The target is a carrier domain-containing protein from a Myxococcales bacterium.

Target sequence: MPLKTGGGSSPERLAEIHSDLVMILRDHCELPGDWAPSTRLQADLGLDSMGLLNFALEVENHFQVFLNEPPDQPPETLREVAELVAQALDSLA

Starting binder sequence: NISEKEKEKIKKEIIDMAYETRREIRNEQKELMIKIEEGEEEEKEEAKELIKLLRELLRELFKAFKKILEILDQ

A model of the two together, with the target as the first chain:
């Protein structure tokens, strides 16, 4: 069995997804900025409950996926959202 | 005039409604995909269009929920 690197998609794919997340924040959430992958959705971006739902909706619409965020471990950062998007894209046939 | 305590209760109910509406619409989209998966190519394309329309419906519903919450914050 080949050794596996850490979890998640390739760094290039995750960077591309992250770039799209930043555009979604600017274009659909009124949060322009050069947000790093470590940016926290609530603590840094200030998203409340409705803001988080709206962001999730716009992400799902942009990538044409259903995000399967676990209720006991919701994503905290943009990196974690990008990882969820990558997982959802991998599940498409 | 609605009391501040009543406003907070209504805000919580609206947020709960947004979570439930998202869940219900996602379930309908998934069920539609499963039900039409065995259909002809035209039926598959129709299902994809309905799923897109349901995404837009949810967007409009969230805009309405947000307006209600904004009014309650005034």
């Amino acid at each position: 069995m080949p050794l596996k690197t850490g979890g998640g998609s390739s760094p290039e794919r995750l960077a591309e997804i992250h770039s799209d997340l930043v555009m979604i924040l600017r274009d659909h959430c009124e949060l322009p900025g050069d947000w790093a992958p470590s940016t926290r959705l609530q603590a840094d971006l200030g998203l409340d409950s409705m803001g988080l739902l709206n962001f999730a909706l716009e992400v799902e619409n942009h990538f044409q996926v259903f995000l399967n965020e676990p209720p006991d471990q919701p994503p905290e950062t943009l990196r974690e959202v990008a990882e969820l998007v990558a997982q959802a894209l991998d599940s498409l046939a | 005039n609605i009391s501040e305590k009543e406003k907070e209760k209504i805000k919580k109910e609206i947020i709960d409604m947004a979570y439930e509406t998202r869940r219900e619409i996602r379930n309908e989209q998934k069920e539609l995909m499963i039900k039409i998966e065995e259909g002809e190519e035209e039926e598959k394309e129709e299902a994809k269009e309905l799923i897109k329309l349901l995404r837009e419906l949810l967007r409009e519903l969230f805009k309405a929920f947000k307006k209600i919450l904004e009014i309650l914050d005034q």

All structures and binding outcomes described here are computed, and none is an experimental measurement.

## Variant 1: R22Y + Q29M + K66M

In the starting binder, R22 on helix 1 forms salt bridges with target E60 and E69, Q29 lies against target F66, and K66 on helix 2 has no lasting target contact. With the three substitutions, predicted binding is stronger, and this variant becomes the current lead. Y22 rests on target L53, L57 and E60 and hydrogen bonds to E60. M29 keeps the F66 contact, and binder M66 reaches target N54. Added nonpolar contact may explain the gain, but no single substitution can be credited.

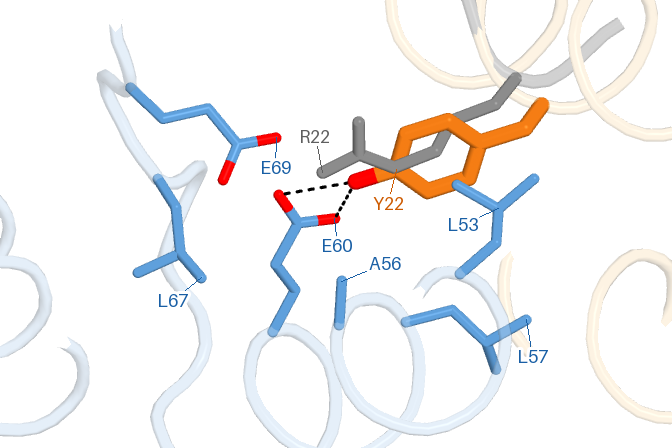
R22Y near target L53, A56, L57, E60, L67 and E69, with the old side chain gray, the new one orange and target residues blue. Each close-up shows one of several predicted models, with close polar atoms joined by dashes; the description keeps to bonds found in a majority of the models.

## Variant 2: I14T

Binder I14, on helix 1, makes no consistent contact with the target. The variant ranks about level with the current lead and is not kept. T14 is also clear of the target, which probably explains the tolerance.

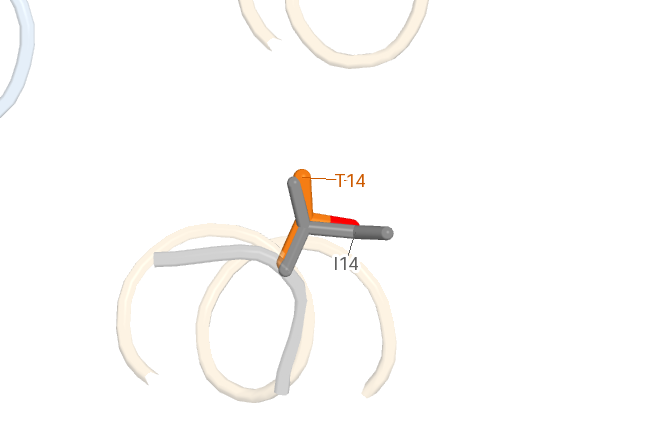
I14T, with no target residue near enough to appear.

## Variant 3: A18V + Y19F + L69M

Binder A18 and L69 touch target M50 from different helices, and Y19 touches target L53. The variant is a far poorer predicted binder and is dropped. The model cannot place it reliably, so its contacts are unknown. Crowding around M50 is one possible cause.

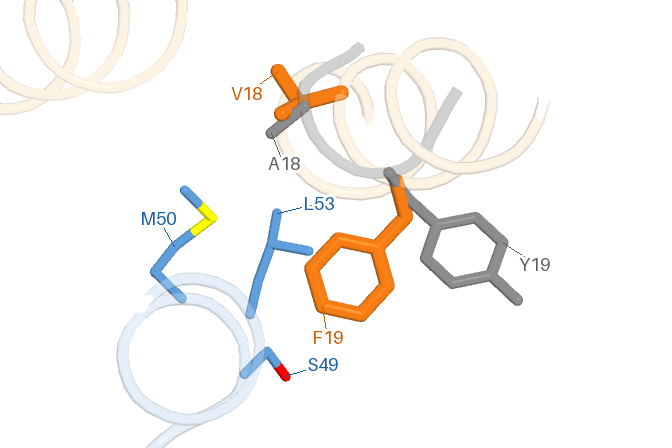
A18V and Y19F beside target S49, M50 and L53.

## Variant 4: Y22F + R59Q + L69R

Binder Y22 hydrogen bonds to target E60, R59 pairs with target E58, and L69 touches target M50. Predicted binding is much weaker, and the current lead stands. No dependable complex emerges. The substitutions remove a hydroxyl, neutralize a salt bridge partner and put a charge at a nonpolar contact, and any of these could contribute.

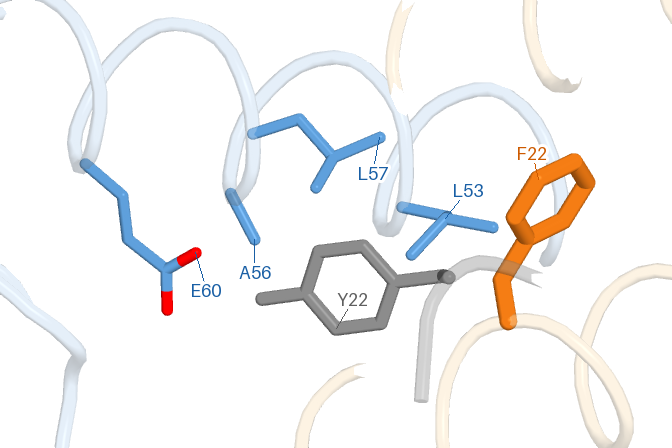
Y22F with target L53, A56, L57 and E60.

## Variant 5: R59M

Here the only residue replaced is binder R59, the helix 2 partner of target E58. The variant ranks worse and is set aside. M59 touches target L57, E58 and N61 but cannot form a salt bridge, suggesting that the charge pair is worth more than the added surface contact.

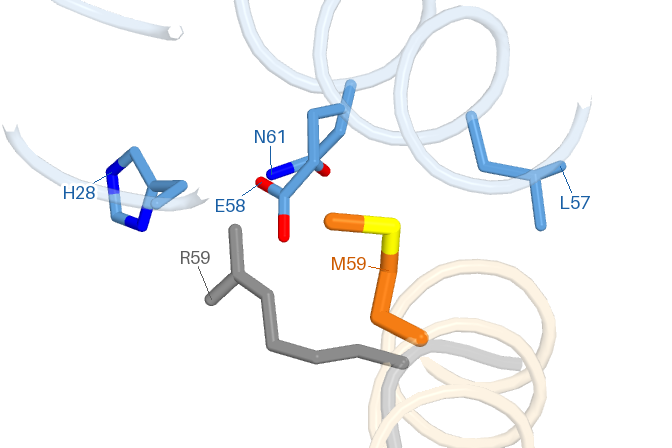
R59M among target H28, L57, E58 and N61.

## Variant 6: K30D

Binder K30, on helix 1, leans against target F66 in a loop. Predicted binding is essentially unchanged, so K30 stays. The shorter D30 only grazes F66, while binder R55 picks up a contact with that ring. The K30 contact appears dispensable.

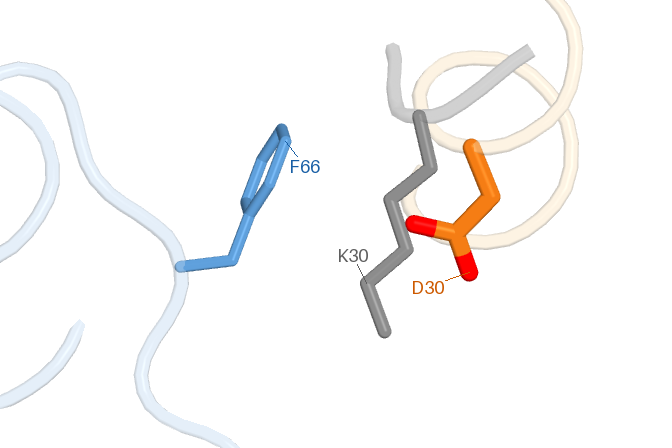
K30D next to target F66.

## Variant 7: R26K

Binder R26, on helix 1, forms a salt bridge with target E60, touches F66 and hydrogen bonds to the L67 backbone. With lysine, the design is more likely to bind, by the model, and becomes the current lead. K26 preserves all three interactions. Elsewhere, binder L58 gains contact with target L57 and binder I15 loses target M50. These shifts do not clearly explain the improvement.

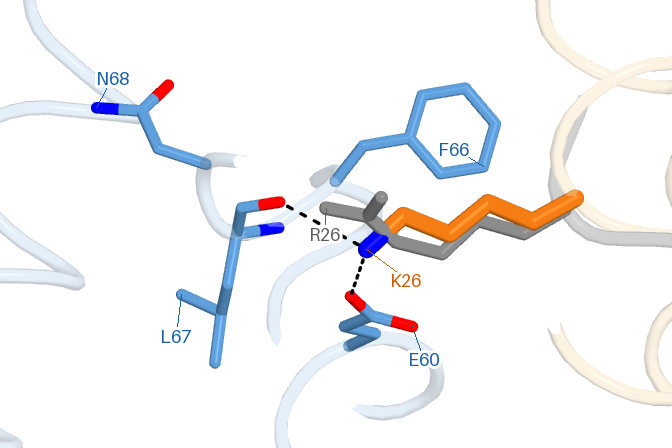
R26K with target E60, F66, L67 and N68.

## Variant 8: A18Y

The methyl group of binder A18 sits against target M50. Tyrosine is expected to hurt binding severely and is not adopted. Y18 reaches both M50 and L53, but binder Y22 no longer lies against target E60, and binder K26 and K30 lose target F66. The ring probably wedges helix 1 out of its close fit.

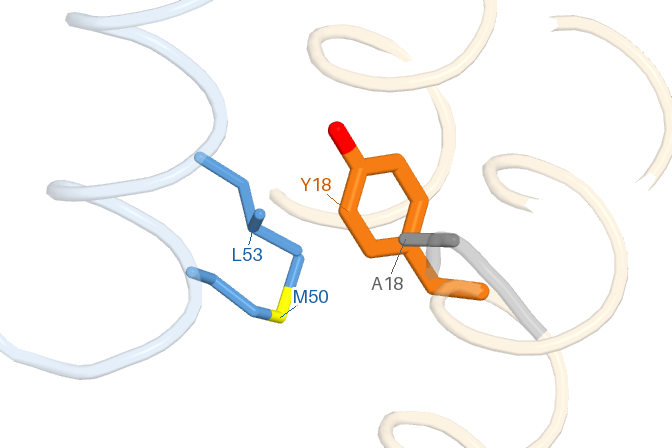
A18Y against target M50 and L53.

## Variant 9: K26R + R55Q + L58E

Binder K26 engages target E60, F66 and L67. On helix 2, R55 hydrogen bonds to target N61 and the E60 backbone and touches Q64, while L58 contacts target L57. The variant ranks far worse and is dropped, with no trustworthy binding geometry. Reversing the favorable R26K probably contributes. Losing arginine at 55 and placing an acid beside a target leucine may also cost, but the effects cannot be separated.

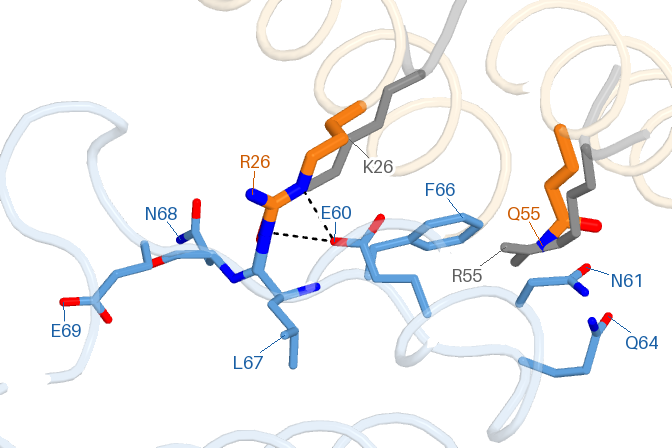
K26R and R55Q near target E60, N61, Q64, F66, L67, N68 and E69.

## Variant 10: I15Y + Y22R + R59G

Binder I15 touches target S49, Y22 covers target L53, L57 and E60, and R59 pairs with target E58. Predicted binding is weaker, leaving the current lead in place. Y15 spreads over target S49, M50 and L53. R22 regains its salt bridges and touches L53 but not L57, and G59 loses the E58 pair. That last loss fits the result for R59M, though glycine may also destabilize the helix and the other substitutions may share the cost.

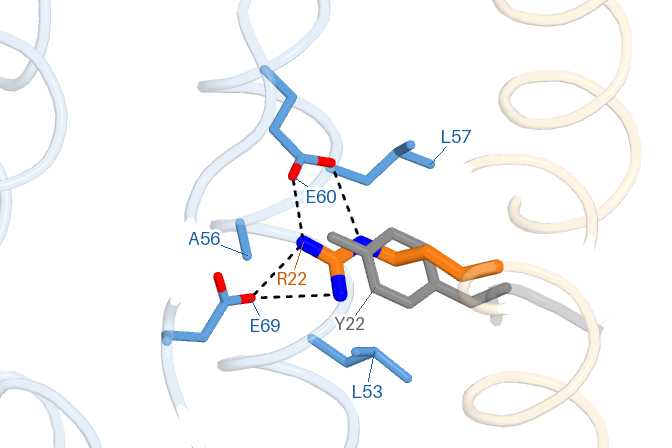
Y22R beside target L53, A56, L57, E60 and E69.

## Variant 11: R55T

Binder R55 reaches target E60, N61 and Q64, where a target helix gives way to a loop. Threonine makes the design a much poorer predicted binder, and R55 is retained. T55 touches only N61 and forms neither hydrogen bond. Binder Y22 also loses target L57, and binder K26 loses its bond to the target L67 backbone. Arginine's reach seems to steady the surrounding interface.

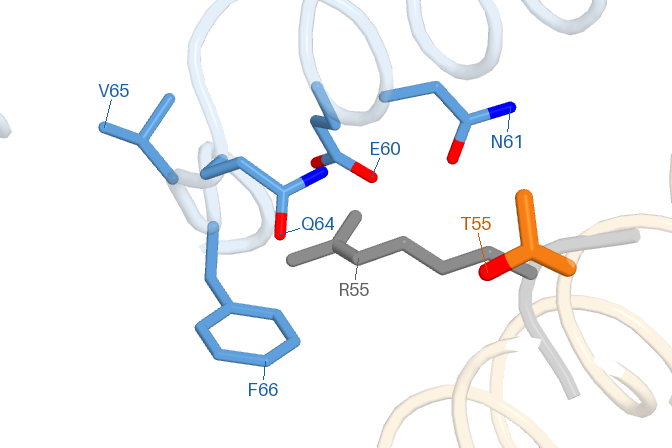
R55T with target E60, N61, Q64, V65 and F66.

## Variant 12: A18I

This substitution puts a branched side chain in place of binder A18, which contacts target M50. The variant ranks far below the current lead and is discarded. I18 touches target M50 and L53, while binder M66 loses target N54. With valine, tyrosine and isoleucine all appearing in much poorer predicted binders, the site seems to have little room beyond a methyl group.

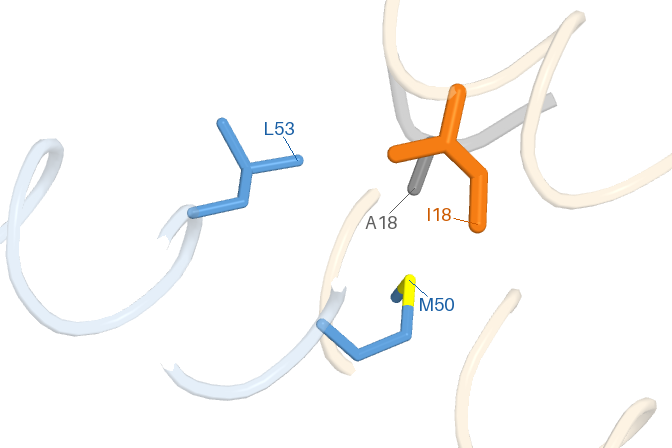
A18I against target M50 and L53.

## Variant 13: A64V

Binder A64, on helix 2, has no persistent target contact. The substitution leaves predicted binding about the same and is not carried forward. V64 also stays out of the interface, where a little extra bulk seems harmless.

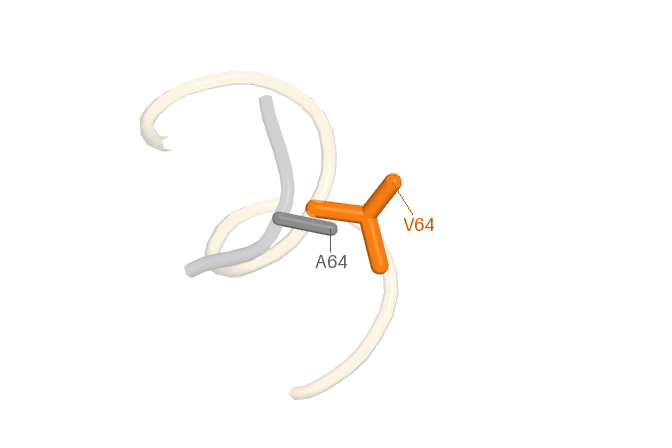
A64V, with no target residue within drawing range.

## Variant 14: K30A + R55I + L69I

Binder K30 touches target F66, R55 bonds to target E60 and N61, and L69 rests on target M50. By the model, the variant is far less likely to bind, and it is dropped. A30 and I69 hardly reach their former partners, and I55 keeps only a contact with N61. Given R55T, the lost arginine hydrogen bonds are a likely cause, although the other substitutions may add to it.

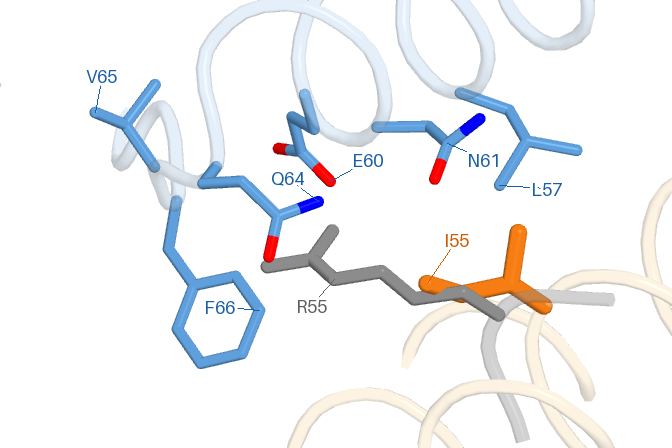
R55I near target L57, E60, N61, Q64, V65 and F66.

## Variant 15: F62I

Binder F62, on helix 2, lies across target M50, L53, N54 and L57. Isoleucine is expected to help binding, and this variant becomes the current lead. I62 gives up M50 but keeps the other three. Binder I15 now reaches target M50, and binder Y19 touches target S49 and hydrogen bonds to its backbone. The smaller side chain may let helix 1 settle more closely against the target.

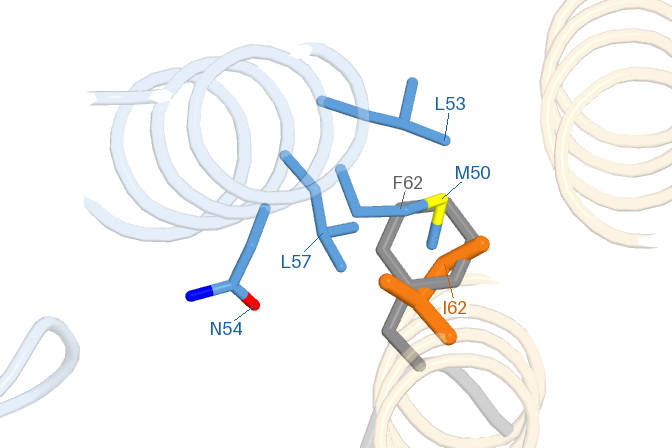
F62I facing target M50, L53, N54 and L57.

## Variant 16: I15L

Binder I15, on helix 1, contacts target M50 in the current lead. With leucine, predicted binding is weaker, so I15 remains. L15 touches both S49 and M50, so lost contact does not explain the result. Isoleucine's shape may simply fit better.

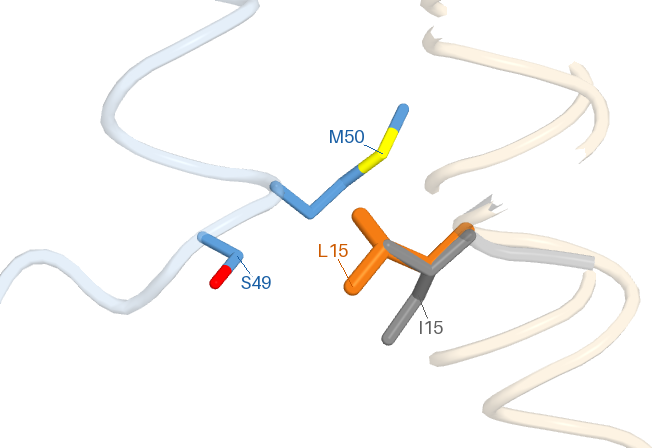
I15L beside target S49 and M50.

## Variant 17: R55K

Binder R55 now touches target F66 as well as N61 and Q64, and still hydrogen bonds to N61 and the E60 backbone. The lysine variant ranks worse and is not kept. K55 retains the charge but only touches N61. Arginine's broad guanidinium group, with its several hydrogen bond donors, appears to supply what charge alone cannot.

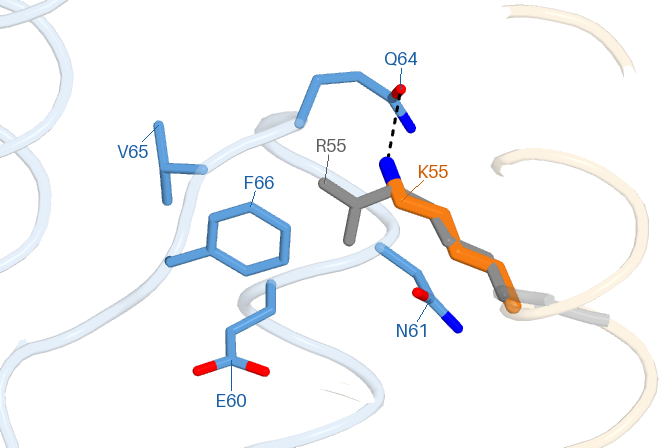
R55K with target E60, N61, Q64, V65 and F66.

## Variant 18: K63D

Binder K63, on helix 2, does not consistently touch the target. Reversing its charge makes little difference to predicted binding, and the current lead is unchanged. D63 likewise finds no target partner, which probably accounts for the result.

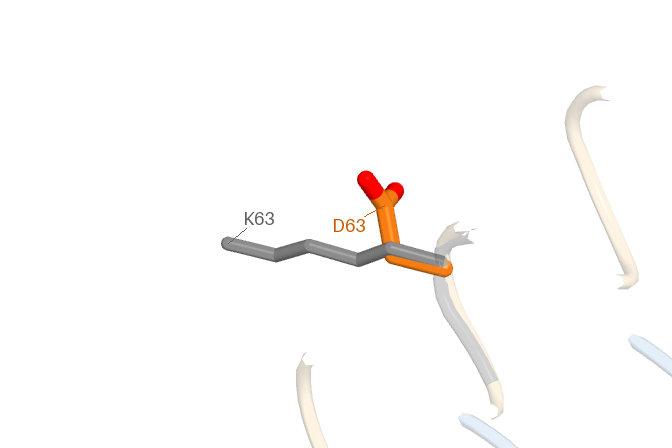
K63D, with no target residue close enough to show.

## Variant 19: M33Q

Binder M33, on helix 1, rests against target F66. The variant ranks about the same, and M33 stays. Q33 only brushes the ring, suggesting that this contact, like that of K30, contributes little.

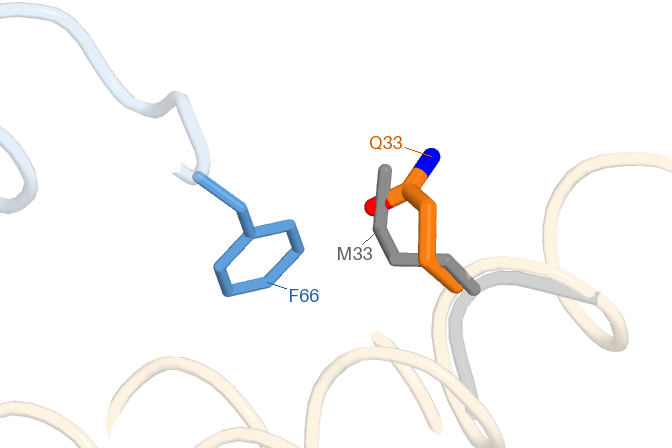
M33Q next to target F66.

## Final design and target preferences

The best design overall is variant 15, carrying R22Y + R26K + Q29M + F62I + K66M. It is a far better predicted binder than the starting design, and its interface is modelled with confidence.

Final binder sequence: NISEKEKEKIKKEIIDMAYETYREIKNEMKELMIKIEEGEEEEKEEAKELIKLLRELLRELIKAFMKILEILDQ

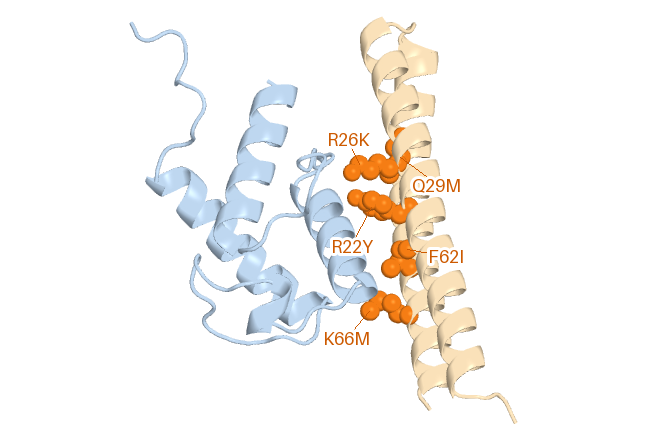
The final complex, with the target pale blue, the binder pale orange and side chains that differ from the start as orange spheres.

The predictions favor a close nonpolar fit over target M50, L53 and L57. On the binder, that means a small alanine at 18, isoleucine rather than leucine at 15, and isoleucine rather than phenylalanine at 62. Binder Y19, Y22, L58, M66 and L69 complete this surface, with the tyrosines adding hydrogen bonds to target S49 and E60. These five were changed only in combinations, so their individual value is less certain.

Beside this patch, the predictions favor specific basic residues on the binder: arginine at 55 for target N61 and the E60 backbone, arginine at 59 for target E58, and lysine at 26 for target E60 and the L67 backbone. Binder M29, K30 and M33 lie against target F66, but 30 and 33 each tolerate a polar replacement, and the noncontacting positions 14, 63 and 64 tolerate the substitutions tried. The changes to avoid are added bulk at 18, replacement of R55 even by lysine, and loss of the charge at 59, even when the new side chain touches more of the target.